The target is a bacterial LAGLIDADG homing endonuclease.

Target sequence: MQDLPSLLSLSCWQDYRTYYENNYCRAEITTTDGIRVYFSAGKFNHAFYESTNDKSKNEFSRLRAERMPWIAHTLAHPEASLYQGWISASKTHNPARRVSVVYADFVVVIDISANQQNKLKANFVTCYVADNSIGRIRKSPVWSRTECCAQLGIVE

Starting minibinder sequence: SESAADRAERERRDREAFYRYLREEFPGMSDSSLRALADWDFEAARRRGLVRFTPATLDAWLRRQ

A model of the two together, with the target as the first chain:
């Protein structure tokens, strides 16, 4: 049995947006390692919308949004696996950029960087339930805090 | 000057390039989710004046979001 929160059942997309703003944008969210993860209001559209079946427009996706509580749960989960993301611009994996935080079939993508005090921070990018492609993510290099800090020039 | 047909084809090509870029970045994301993300970011980037849709400029754009 997977350790995941109950699905979030709210009445309308505005209620899901309010939940996102209150519980992510205005809250202090950290990874298991204590890395602060920031959530911008604009990422709501990145994470909780889908194209319609005829591909004519985008619409709010309750299926994605009802899993919103899984984001913080996954980021802080002791059994989550962290993988380096592929950076298309450089055709390489990068230990100090995008990170996929994976628990069960759920993926949270964050972008890691250094803050003004030369400490690690992250920004939320998107999240999704992985389909048949989870194996590709799991073949990526494992993310290492030591390697990440070395690349960013951070001494902890 | 660019004809209307040429503009439409260029925009279709740029949108598809953005989709392919995002598919590489998020390999487990569903096609419907990737399409929405690509459309949203393409329109936002175009409104903000991005004219070259290469992997490098798209990476810089996503980082600024």
């Amino acid at each position: 049995m997977q350790d995941l929160p109950s699905l979030l059942s709210l009445s309308c997309w505005q209620d899901y947006r309010t939940y996102y703003e209150n519980n992510y944008c205005r809250a202090e969210i950290t990874t298991t390692d204590g890395i602060r993860v920031y959530f911008s209001a604009g990422k709501f559209n990145h994470a909780f919308y889908e194209s319609t079946n005829d591909k004519s427009k985008n619409e709010f996706s309750r299926l994605r949004a009802e899993r919103m509580p899984w984001i913080a749960h996954t980021l802080a989960h002791p059994e989550a696996s962290l993988y380096q993301g592929w950076i298309s611009a450089s055709k390489t994996h990068n230990p100090a950029r995008r990170v996929s935080v994976v628990y069960a079939d759920f993926v949270v993508v964050i972008d890691i960087s250094a803050n003004q005090q030369n400490k690690l921070k992250a920004n939320f990018v998107t999240c999704y339930v992985a389909d048949n492609s989870i194996g590709r993510i799991r073949k990526s290099p494992v993310w290492s805090r030591t390697e990440c800090c070395a690349q960013l020039g951070i001494v902890e | 000057s660019e004809s209307a047909a040429d503009r439409a084809e260029r925009e279709r090509r740029d949108r598809e390039a953005f989709y392919r870029y995002l598919r590489e970045e998020f390999p487990g994301m569903s096609d419907s989710s990737l399409r929405a993300l690509a459309d949203w970011d393409f329109e936002a980037a175009r409104r903000r004046g991005l004219v070259r849709f290469t992997p490098a400029t798209l990476d810089a754009w996503l980082r600024r979001q």

All structures and outcomes below are computational predictions from a structural model, plausible but not verified by experiment.

## Step 1: E25K, F26E, P27I

E25K, F26E and P27I together ranked far worse than the starting design, leaving no reliable pose. The binder's Glu25, in helix 1, had hydrogen-bonded to target Ser88 and formed a salt bridge with Arg98. In the following loop, Phe26 had packed against target Val109, Val125, Thr126 and Tyr128, while Pro27 lay against target Arg136 and made a backbone hydrogen bond to Ser133. Reversing a charge and putting an acid on a largely nonpolar patch could both hurt, but this step could not separate the causes.

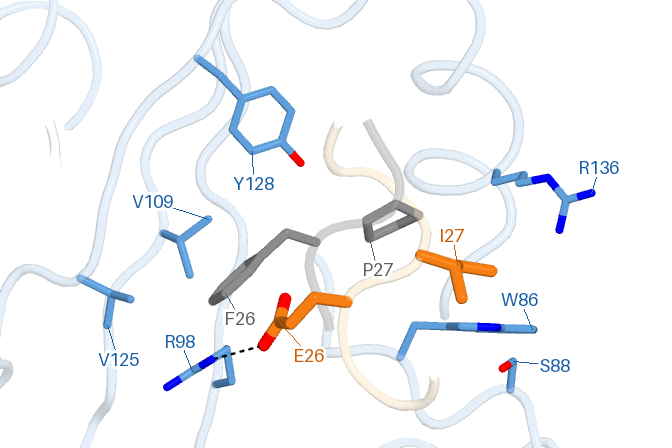
F26E and P27I near target Val109, Val125, Tyr128 and Arg136, with old side chains in gray, new ones in orange and target residues in blue. The close-ups each come from a single predicted structure, whose polar contacts are dashed; the description keeps to bonds found in a majority of the models.

## Step 2: P27D, A36R, D59Q

The combination of P27D, A36R and D59Q was predicted to be severely damaging, and the binder could not be placed with confidence. Besides replacing the loop proline, it put a long side chain in helix 2, where Ala36 had nestled against target Tyr49, Glu50 and Asn58. It also removed the helix 3 charge that paired with target Arg97 and Arg98. Any of these might have contributed.

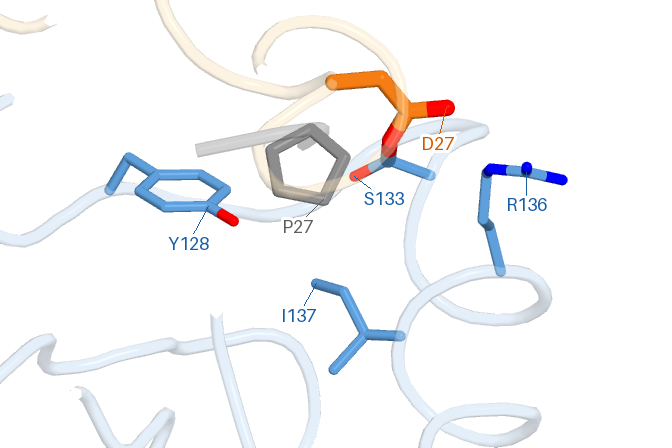
P27D beside target Tyr128, Ser133, Arg136 and Ile137.

## Step 3: S32P

S32P, early in helix 2, was predicted to be tolerated, with no gain. Serine had hydrogen-bonded to target Glu50. Proline packed against it instead and kept the backbone bonding to target Ser51, although binder Gly28 lost its bond to target Asp131. Proline often fits at the start of a helix, which may explain the tolerance. The starting design remained the best so far.

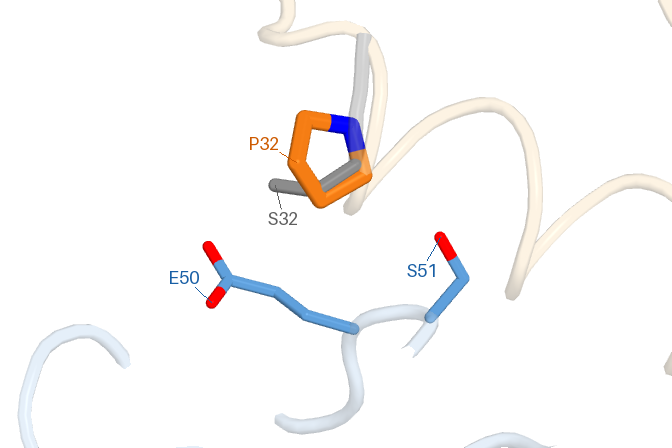
S32P next to target Glu50 and Ser51.

## Step 4: E25K

On its own, E25K came out far behind in the prediction, with no dependable pose. Lysine cannot accept hydrogen bonds from target Ser88 as glutamate can, and it would probably repel target Arg98. This mutation alone was enough to give a loss like that of step 1, though its companions there were not thereby shown to be harmless.

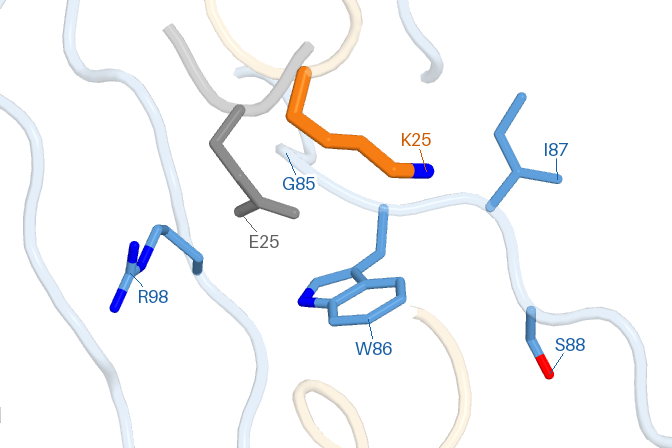
E25K facing target Trp86, Ser88 and Arg98.

## Step 5: G28K

The loop mutation G28K ranked worse and left the binder's placement uncertain. Gly28 had made a backbone-to-backbone hydrogen bond with target Asp131. Lysine might seem a good partner for an aspartate, but glycine allows close approach and unusual backbone angles, and the loop may have needed these.

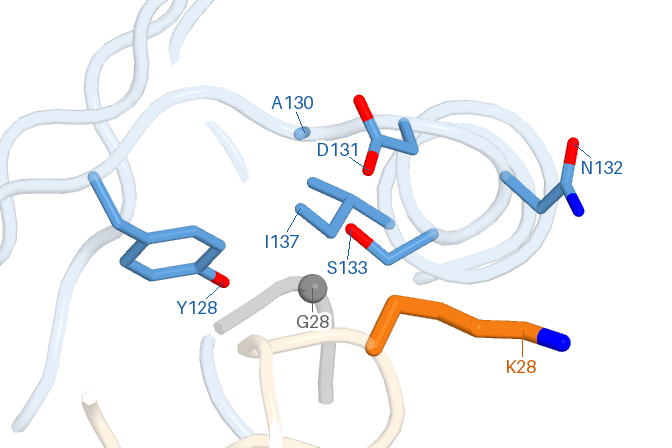
G28K near target Tyr128, Asp131 and Ser133.

## Step 6: D39S

D39S, in helix 2, left the ranking essentially unchanged and was not kept. Both aspartate and serine only grazed target Asn58. Elsewhere, binder Ala36 gained a backbone hydrogen bond to Asn58 and binder Arg63 a salt bridge with target Asp111, to no net benefit.

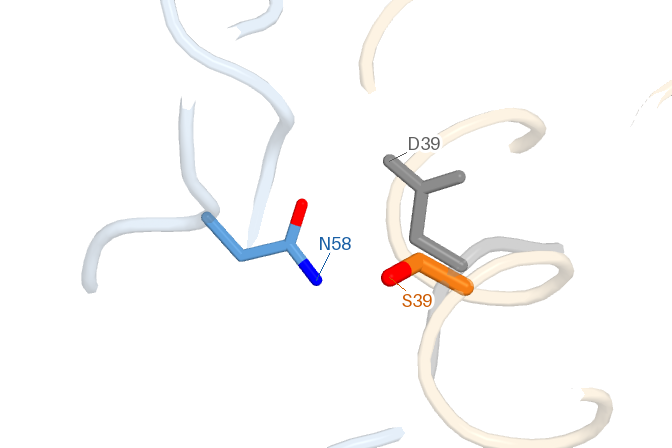
D39S alongside target Asn58.

## Step 7: W40I

With W40I, the design was predicted to bind about as well as before, so it was not adopted. Trp40, in helix 2, had rested on target Asn45, and isoleucine touched both Asn45 and Tyr49. In this setting, a smaller hydrophobic side chain apparently sufficed.

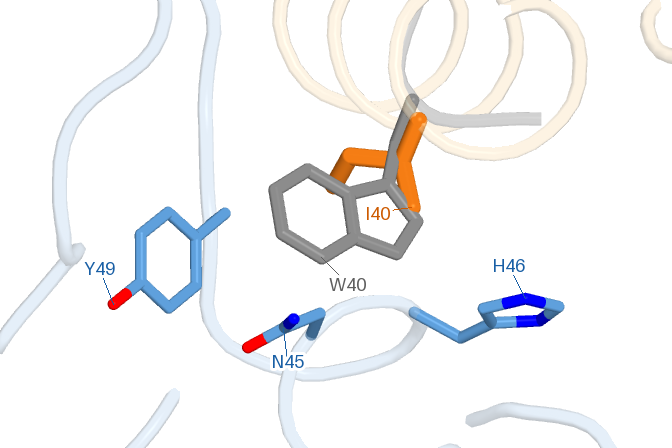
W40I against target Asn45, His46 and Tyr49.

## Step 8: R63L

R63L, in helix 3, came out level with the starting design. Arg63 had packed against target Arg97 despite their like charges. Leucine touched target Asp111 instead, and binder Leu62 reached target Val125. Removing the apparent repulsion brought no advantage, perhaps because it was weak to begin with, and arginine stayed.

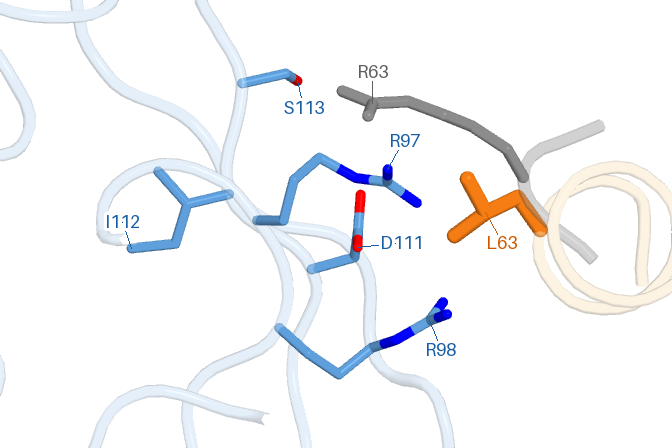
R63L near target Arg97 and Asp111.

## Step 9: F26P

F26P was predicted to bind far worse, and no convincing complex emerged. Proline is too small to replace the aromatic ring across target Val109, Val125, Thr126 and Tyr128, and it restricts the backbone. Lost packing, a distorted loop or both could explain the result.

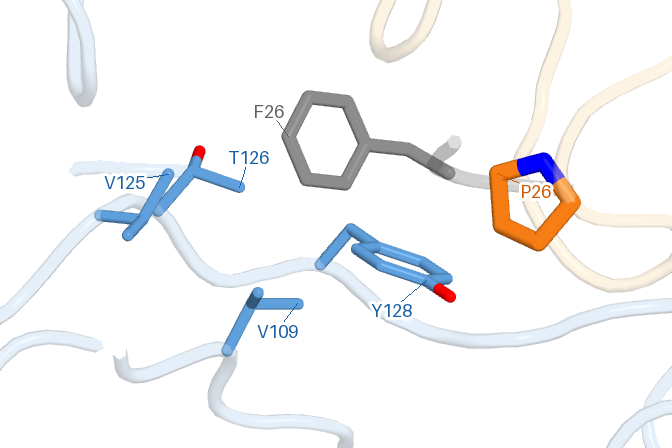
F26P over target Val109, Val125, Thr126 and Tyr128.

## Step 10: L37Q

The helix 2 mutation L37Q ranked neither better nor worse and was set aside. Like leucine, glutamine packed on target His46, and it added hydrogen bonds to that residue's backbone and to target Arg64. Other contacts came and went, with binder Ser33 losing its own bond to Arg64. The gains and losses may simply have cancelled.

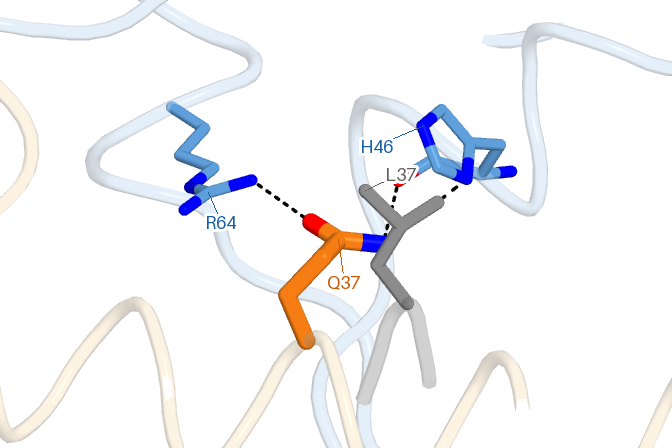
L37Q beside target His46 and Arg64.

## Step 11: A36Q

A36Q ranked far worse, without a trustworthy pose. Alanine's methyl group had sat against target Tyr49, Glu50 and Asn58, probably leaving little room for more. Crowding here would also fit the loss in step 2, which included arginine at this position.

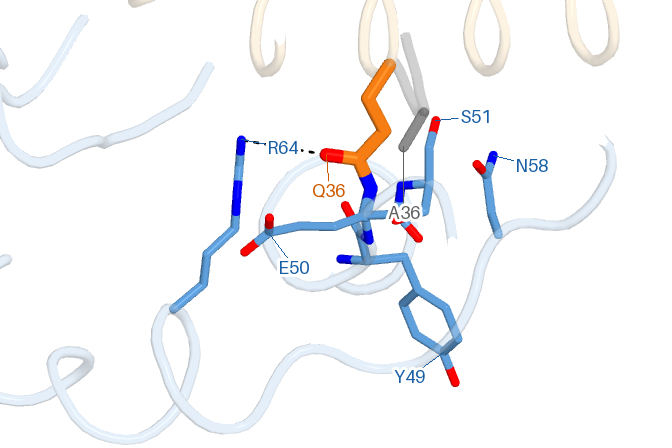
A36Q among target Tyr49, Glu50 and Asn58.

## Step 12: A36G

A36G came out ahead in the prediction and became the best design so far. Glycine gave up alanine's packing but made a backbone hydrogen bond to target Asn58. Binder Pro27 gained a backbone bond to target Tyr128, while binder Ser33 traded its hydrogen bond to target Arg64 for packing. Glycine usually destabilizes a helix, but here it may have let helix 2 settle closer, consistent with the poor showing of larger residues.

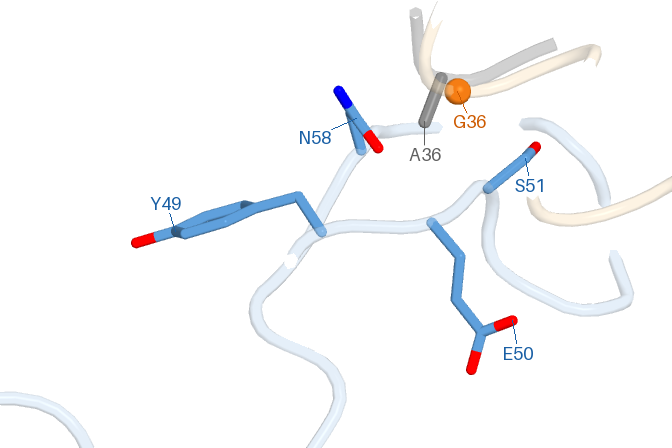
A36G near target Tyr49, Glu50 and Asn58.

## Step 13: F26Y

Added to the Gly36 design, F26Y was predicted to be advantageous and was carried forward. Tyrosine preserved the ring's packing on target Val109, Val125, Thr126 and Tyr128, with no hydrogen bond seen for its hydroxyl. The gains lay in helix 1, where Tyr21 added contacts with target Ser88 and Ala89, and Glu25 with target Trp86. Binder Asp59 lost its salt bridge to target Arg98. A small shift in seating may account for the improvement.

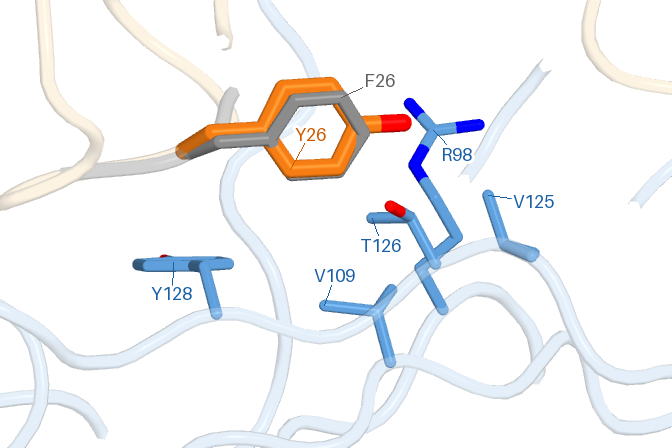
F26Y over target Val109, Val125, Thr126 and Tyr128.

## Step 14: D41Y

D41Y, in helix 2, fell far behind the best design so far, and its pose was unresolved. Asp41 had hydrogen-bonded to target His46. A bulky ring probably could not reproduce that short polar contact and may have crowded the site.

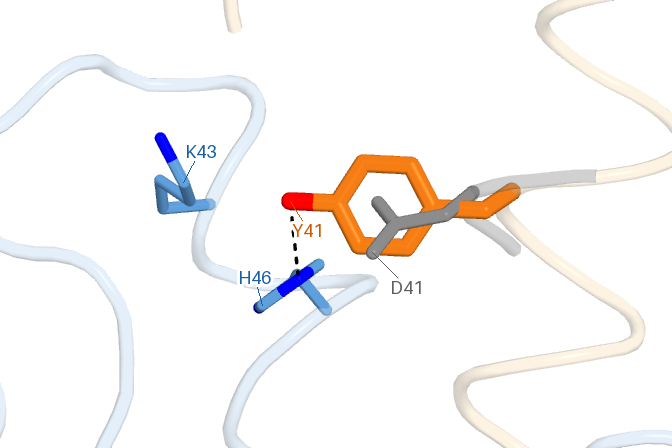
D41Y near target Lys43 and His46.

## Step 15: D6S, D39N, A44K

Together, D6S, D39N and A44K ranked better, and all were kept. Position 6 in helix 1 and position 44 in helix 2 had no lasting target contact before or after. Whereas Asp39 had only brushed target Asn58, Asn39 hydrogen-bonded to it and to the backbone of target Lys55, and packed on Ser56. Binder Arg15 also reached Ser56. An amide can both donate and accept hydrogen bonds, making Asn39 a plausible contributor, but none of these mutations was tested alone.

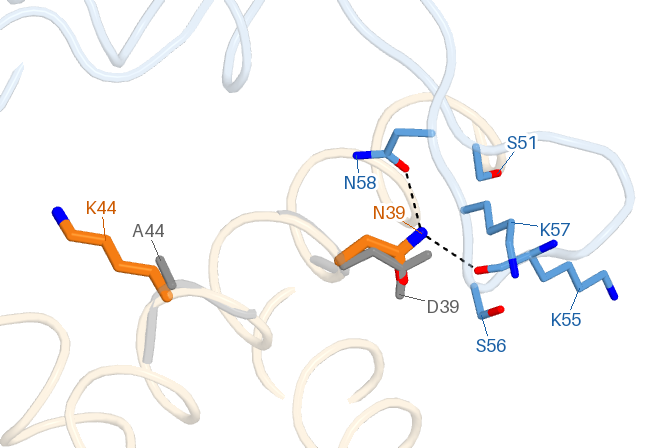
D39N and A44K, with target Lys55, Ser56 and Asn58.

## Step 16: W40I

Tried again on the updated design, W40I was predicted to bind worse. Both tryptophan and isoleucine packed on target Asn45 and His46, so the contacts did not explain the loss. A mutation that was neutral in step 7 had become unfavorable on a different background, and Trp40 stayed.

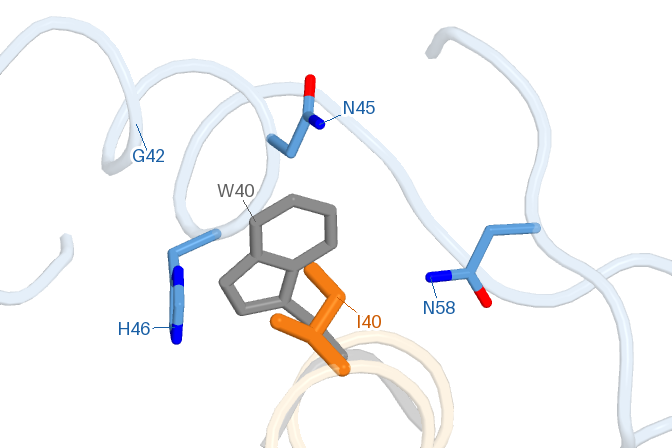
W40I against target Asn45 and His46.

## Step 17: F42A

F42A was predicted to be very damaging, leaving no well-defined pose. Phe42, in helix 2, had made no consistent contact with the target. It may instead have supported the binder's own core, holding the contacting residues in place.

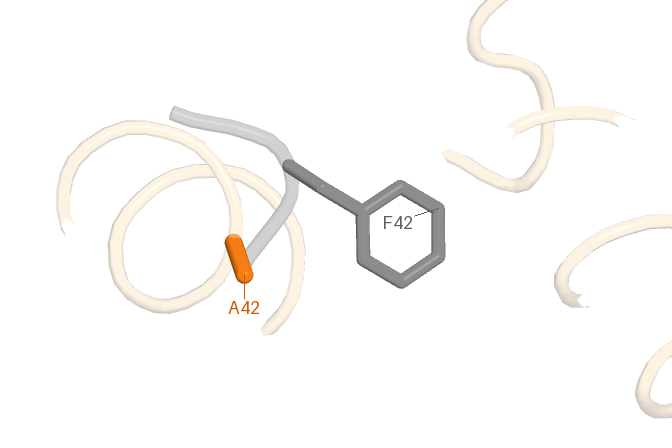
F42A laid onto the earlier design's pose, with no target residue close enough to draw.

## What the predictions favor

The best design overall came from step 15 and carried D6S, F26Y, A36G, D39N and A44K. It ranked far better than the start, with a confidently predicted interface.

Final sequence: SESAASRAERERRDREAFYRYLREEYPGMSDSSLRGLANWDFEKARRRGLVRFTPATLDAWLRRQ

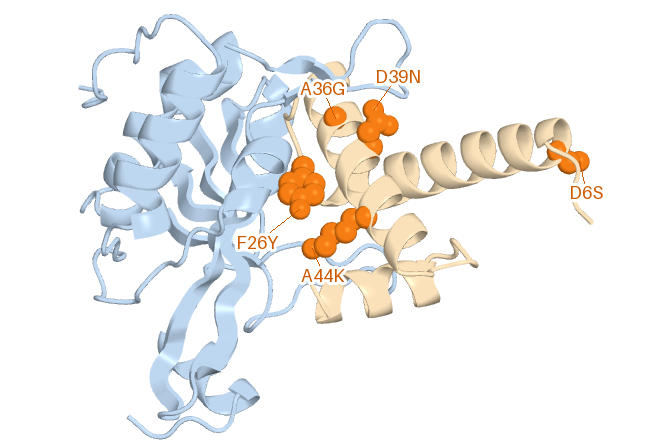
The final complex, with the target pale blue, the binder pale orange and side chains that differ from the start as orange spheres.

The predictions favor an acid at binder position 25, facing target Ser88 and Arg98, and an aromatic ring at 26, with tyrosine preferred, against target Val109, Thr126 and Tyr128. They also favor glycine at 28, whose backbone meets target Asp131.

Along helix 2, they favor minimal bulk at 36, tryptophan at 40 against target Asn45 and His46, and aspartate at 41 for His46. Asparagine at 39 appears to suit the target's Lys55 to Asn58 stretch, though its separate effect is unknown. Positions 32, 37 and 63 each tolerated the alternative tried on the starting design.

The changes to avoid, according to the model, are lysine at 25 or 28, proline at 26, long side chains at 36, a bulky ring at 41, and trimming Phe42, which seems to matter without being part of the interface.